# Mutating a minibinder against Arabidopsis lumazine synthase

The starting design is a 92-residue minibinder that lays two helices and their connecting loop against chloroplastic 6,7-dimethyl-8-ribityllumazine synthase from Arabidopsis thaliana. All structures and binding outcomes here are computed predictions, not laboratory measurements.

Target sequence: VRHVTGSLIRGEGLRFAIVVARFNEVVTKLLLEGAIETFKKYSVREEDIEVIWVPGSFEIGVVAQNLGKSGKFHAVLCIGAVIRGDTTHYDAVANSAASGVLSASINSGVPCIFGVLTCEDMDQALNRSGGKAGNKGAETALTALEMASLFEHHLK

Starting design: SDAERRRRLALAALVLQQILEVFDDNPDNPDLAEAIVRALEDVARDILDAPSLRDVERRVRDAADDMRDPDRRRRARDDLRDILRDVERLAR

Modelled complex:
């Protein structure tokens, strides 16, 4: 019986940018930590990871698009947290973050991975950033590794 | 080339998967539905605009049209899941 699992992903030689929103930094720091630990687990070198902090989730898309277009990175991670109780304009911020990240991949041709939490409250956000529901940042990094490896090693 | 076509399909699959995630997290949000429609139209225009991908492109445009209508958004989501499956298969 042949078990077809994902190939062993070697992160050595792959370069990543992580765009991280400062808004809700308690949550986004945990997401970032999960992403970095995942990259290290798969042998991505620390010097091949660039972290770019932006004020909020509204700013993520344009920065990610510019990083994708720069030609310096195999994938761009987009990390943020939008919590309904923390903003009077939750729907508009979530819309802007989603639009921006979805467009960044299309416009740059480089995988831009959506890692923005949209949550009802802080407990939900913490549960998805290293708690009972896992770490969305780690999941985002795994997706980035898979896409970068696919593009760099299998779809040249 | 075949590699270029498969890169386009892999990128389309990533974006469609993320669209489905956004929708499933916020299924009744009209502002997010608008963002999804624009993204679907951009995928069709900028990634899937090739003769060999015409059927997939049409299906994505049809799903975008359905997404505009609040009464047909869940149908659009279901269609997008089917489209994603097909795009992933074609990318292999």

Binder helix 1 rests L14 on target P111, I113 and M147, and V22 on target F114. Between them, Q18 hydrogen-bonds to the backbone of target C112 and F114. Helix 2 follows the target helix carrying N95, S99, L102 and I106.

Each round mutates the baseline, the best binder so far.

## Round 1: L14Y, A35P and I47M

Predicted binding following these mutations turns out far lower. Y14 trades target P111 for T143, M47 leaves target I106, and binder Q18 loses its backbone hydrogen bonds. The tyrosine may crowd the interface and the proline may distort helix 2, but their effects cannot be separated.

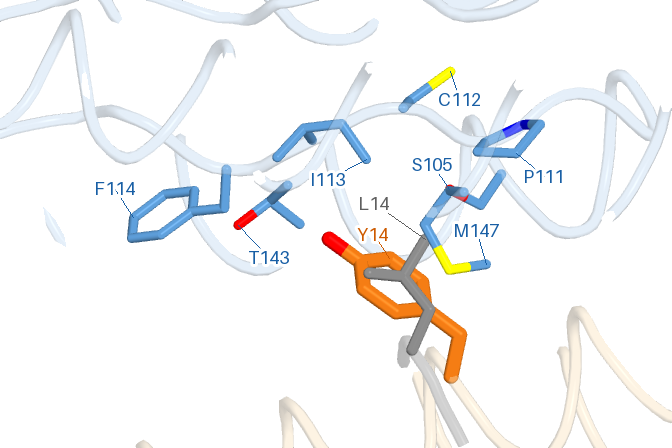
L14Y, with the old side chain gray, the new one orange, and target residues including P111, I113 and M147 blue. The close-ups each come from a single predicted structure, whose polar contacts are dashed; the text follows the consensus of the predictions, so the two can differ.

## Round 2: E21T

E21T likely leaves binding neither stronger nor weaker, so the baseline stays. Threonine gives up the salt bridge to target K136, which suggests that this charge pair adds little.

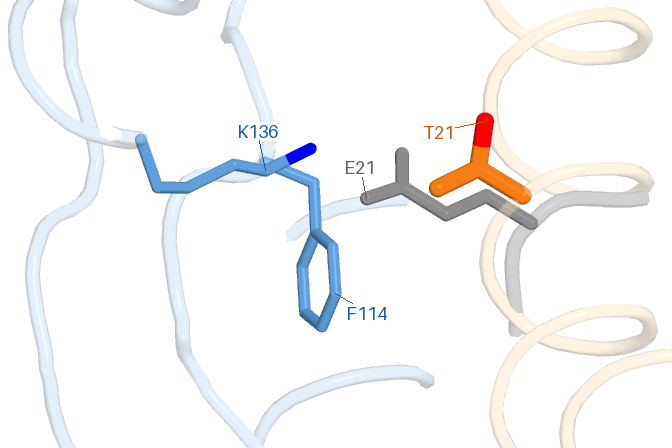
E21T beside target F114 and K136.

## Round 3: D31G

Here is the call for D31G: predicted binding is up. D31 lies against target N95 and hydrogen-bonds to it through its own backbone, whereas glycine only grazes it. These contacts do not explain the gain. D31G joins the baseline.

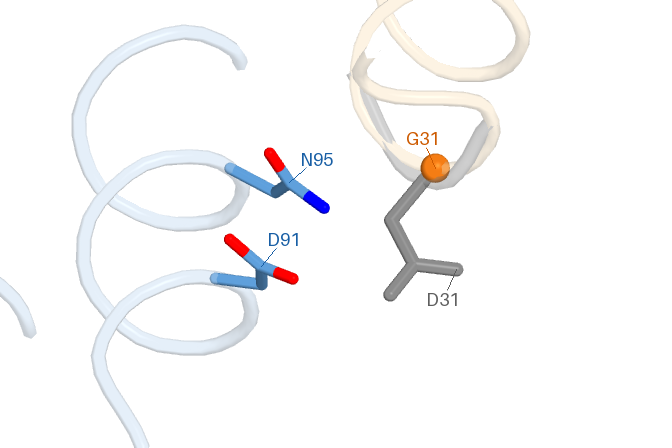
D31G beside target D91 and N95.

## Round 4: A35G

Computed affinity following A35G is essentially unchanged. Alanine only brushes target N95 and S99, while the glycine backbone hydrogen-bonds to N95. Bonds lost at binder R7 and Q18 may offset this. The mutation is not kept.

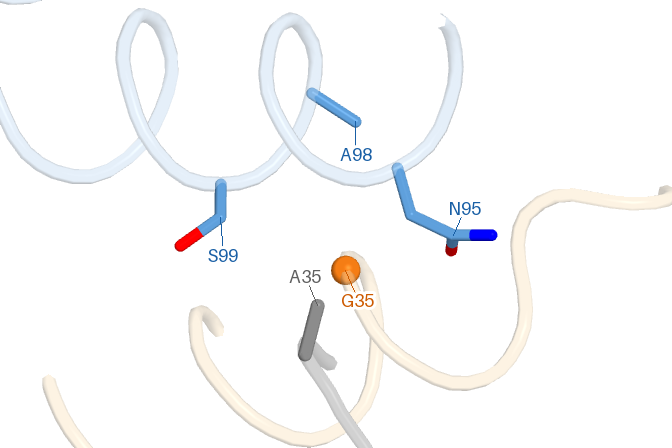
A35G beside target N95, A98 and S99.

## Round 5: N29S

N29S is expected to leave binding about the same. Both asparagine and serine make only glancing contact with target D91, so little appears to be at stake. The baseline holds.

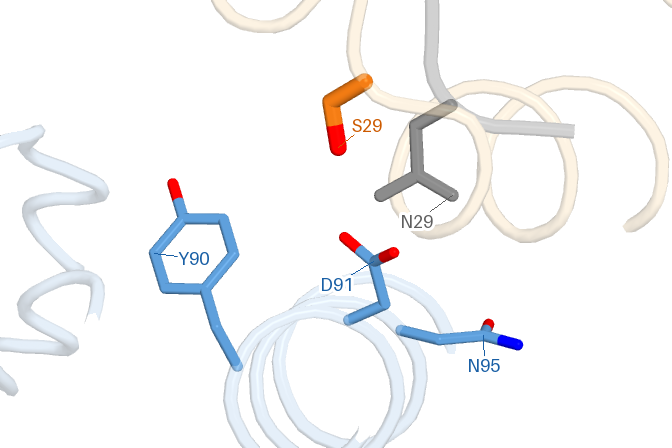
N29S beside target Y90, D91 and N95.

## Round 6: V22A

For V22A, predicted binding is sharply down. Valine sits against target A98 and F114, but alanine scarcely reaches F114. The binder shifts, and its R6 and R7 leave target L155. Hydrophobic bulk here probably holds helix 1 in place.

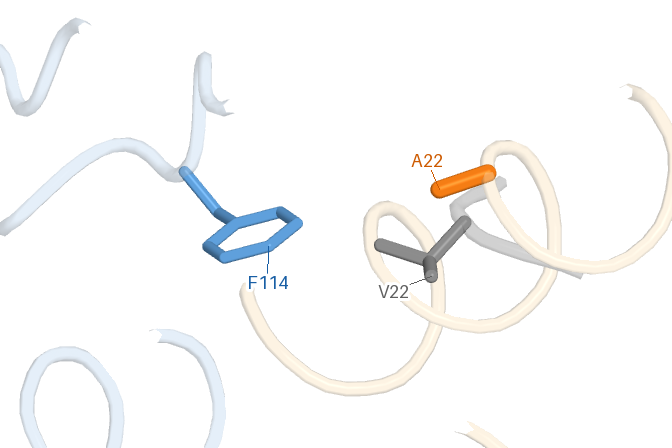
V22A beside target F114, with the old binder laid onto the new pose.

## Round 7: L14N, A39H and V43I

Modelled affinity following this set turns out far lower. N14 keeps target M147 but loses P111 and I113. H39 adds hydrogen bonds to target S99, and I43 stays on target I106. Lost hydrophobic contact at position 14 is a plausible cause, though not an isolated one.

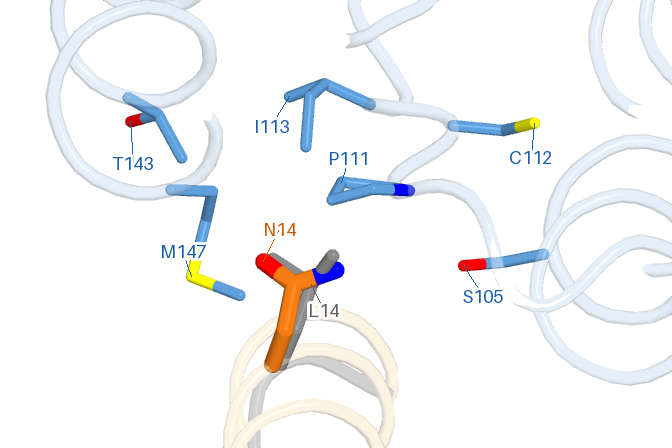
L14N beside target P111, I113 and M147.

## Round 8: E21R

The likely effect of E21R is that binding gets weaker. The salt bridge to target K136 gives way to neighbouring positive charges, and binder R7 loses contacts. Since neutral threonine is tolerated, repulsion seems a better explanation than the missing bridge.

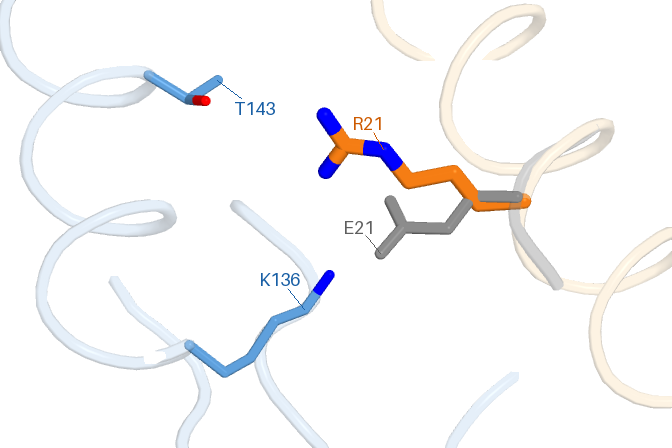
E21R beside target K136 and T143.

## Round 9: A10L, L14E and E21H

The prediction for this trio is that binding is down. L10 extends to target H154 and L155, and E14 hydrogen-bonds to target S105 and the C112 backbone. H21 loses the bridge to target K136, which binder D25 takes up. Placing a carboxylate among nonpolar residues may cost more than its new bonds repay.

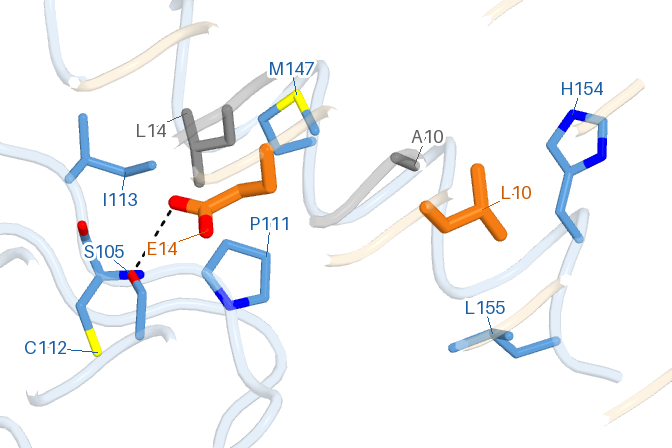
L14E and A10L beside target S105, P111, M147, H154 and L155.

## Round 10: L14E, V22T and A35Y

Predicted affinity after these mutations is much lower. The binder cannot be placed reliably, so its new contacts are unknown. Making both L14 and V22 more polar may undermine the hydrophobic face of helix 1.

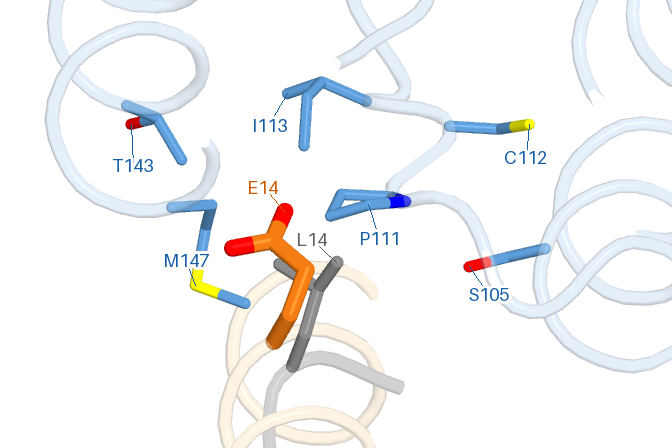
L14E with target P111, I113 and M147.

## Round 11: A3K, L14I and A39G

The expected effect of this combination is weaker binding. K3 finds no lasting partner, I14 trades target I113 and M147 for F151, and G39 nearly lets go of target L102. Shape may matter at position 14 as well as hydrophobicity, although the glycine could also be responsible.

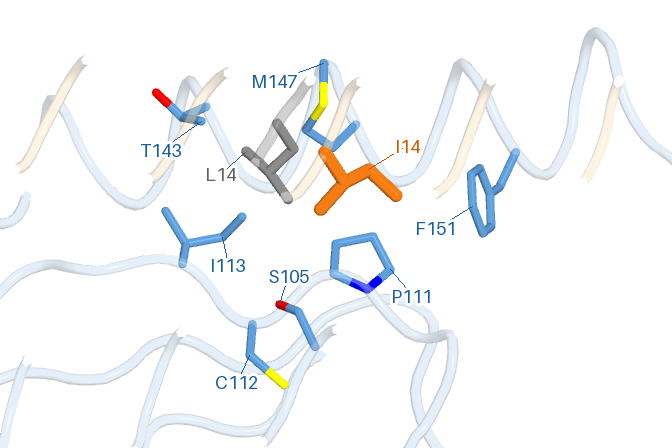
L14I beside target P111, I113, M147 and F151.

## Round 12: R7L, Q18F and D42V

Here computed binding is far down, and no trustworthy arrangement of the complex emerges. Phenylalanine cannot reproduce the hydrogen bonds from Q18 to the target backbone, one possible cause among the three changes.

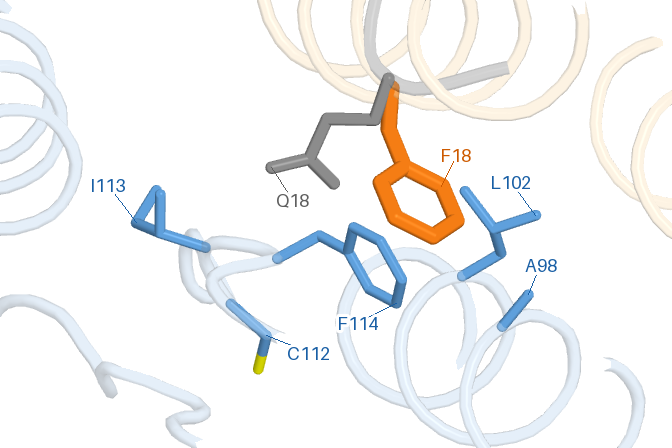
Q18F laid onto the earlier design's pose, beside target C112, I113 and F114.

## Round 13: R7E, A35D and R92E

Modelled binding following these acidic mutations turns out lower. E7 still touches target F151 and L155 but lacks arginine's hydrogen bond to the F151 backbone. D35 meets target S99, and binder position 92 remains off the interface. The lost bond may contribute, as may the added negative charge.

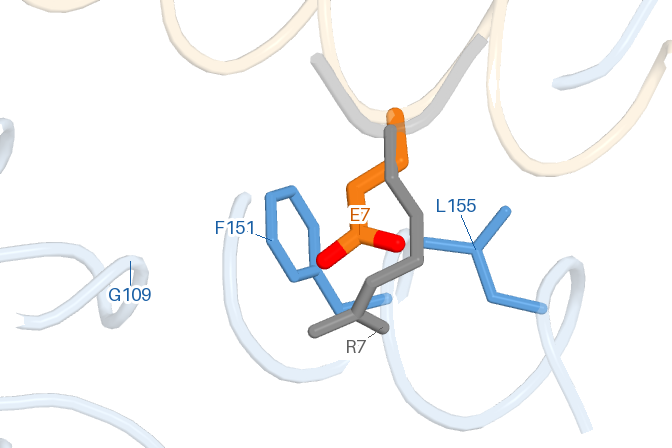
R7E beside target G109, F151 and L155.

## Round 14: R7L, V22Y and A35Q

Together, these mutations are predicted to weaken binding. Y22 keeps target A98 and F114 and hydrogen-bonds to target A94 and N95, while Q35 also meets N95. However, L7 loses the bond to target F151, and binder A39 leaves target L102. Tyrosine may be too large for its site.

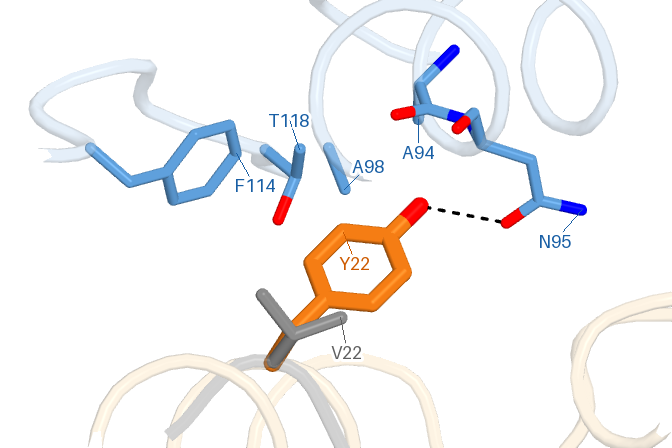
V22Y beside target A94, N95, A98 and F114.

## Round 15: V15P

The call for V15P is a steep drop in predicted binding. Proline still touches target I106, yet binder R6 and R7 lose their hold on target L155. Lacking a backbone NH, proline probably bends or destabilizes helix 1.

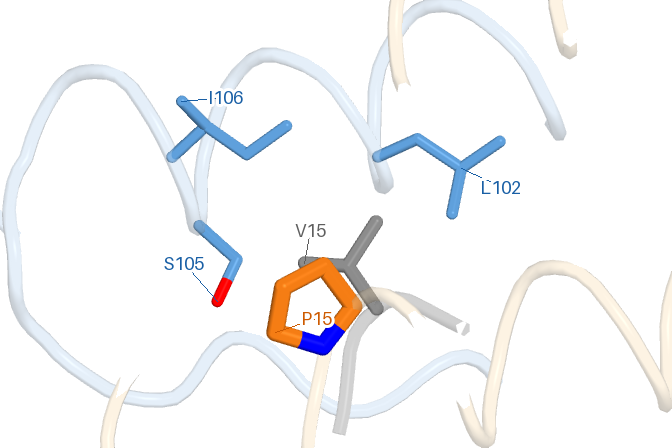
V15P beside target L102, S105 and I106.

## Round 16: V22I, N29S and E34Q

Predicted affinity following these mutations turns out higher. I22 keeps target F114 but not A98, S29 hydrogen-bonds to target D91, and Q34 bonds to target N95, where glutamate has no regular contact. N29S alone is neutral, so the gain presumably comes from the other mutations or from the combination. All three are kept.

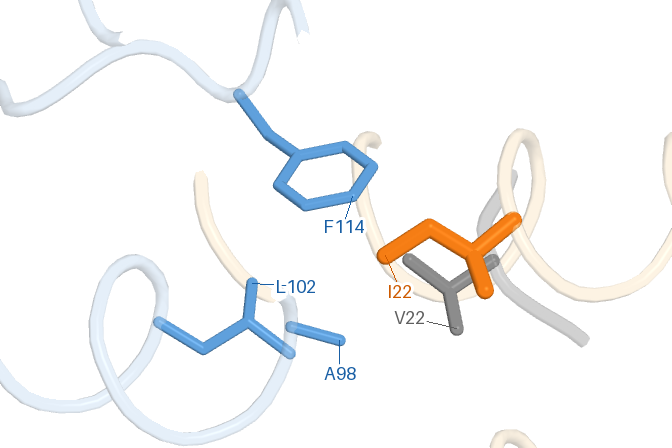
V22I beside target A98, L102 and F114.

## The resulting design: V22I, N29S, D31G and E34Q

The best design combines rounds 3 and 16. It is predicted to bind better than the start, with a confidently modelled interface.

Final sequence: SDAERRRRLALAALVLQQILEIFDDNPDSPGLAQAIVRALEDVARDILDAPSLRDVERRVRDAADDMRDPDRRRRARDDLRDILRDVERLAR

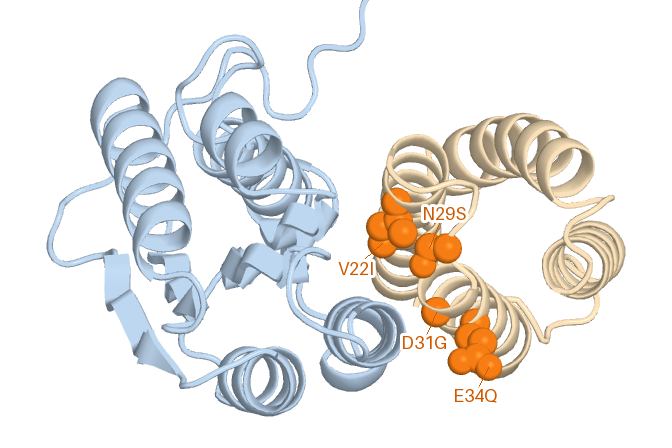
The final complex, with the target pale blue, the binder pale orange, and side chains that differ from the start as orange spheres.

## What this target wants

The predictions favor an unbroken binder helix 1 with well-fitted nonpolar side chains. Leucine suits position 14, against target P111, I113 and M147; every replacement fares worse, though always alongside other mutations. Position 22 favors valine or isoleucine against target F114. Binder Q18 appears worth keeping for its hydrogen bonding to the target strand.

The loop and the start of helix 2 favor glycine at 31 and accommodate neutral polar residues at 29 and 34, facing target D91 and N95. Position 35 accepts alanine or glycine, and position 21 glutamate or threonine.

The predictions argue against a positive charge beside target K136, proline within helix 1, and shrinking position 22 to alanine. They also suggest that extra hydrogen bonds are a poor trade for disturbed hydrophobic packing.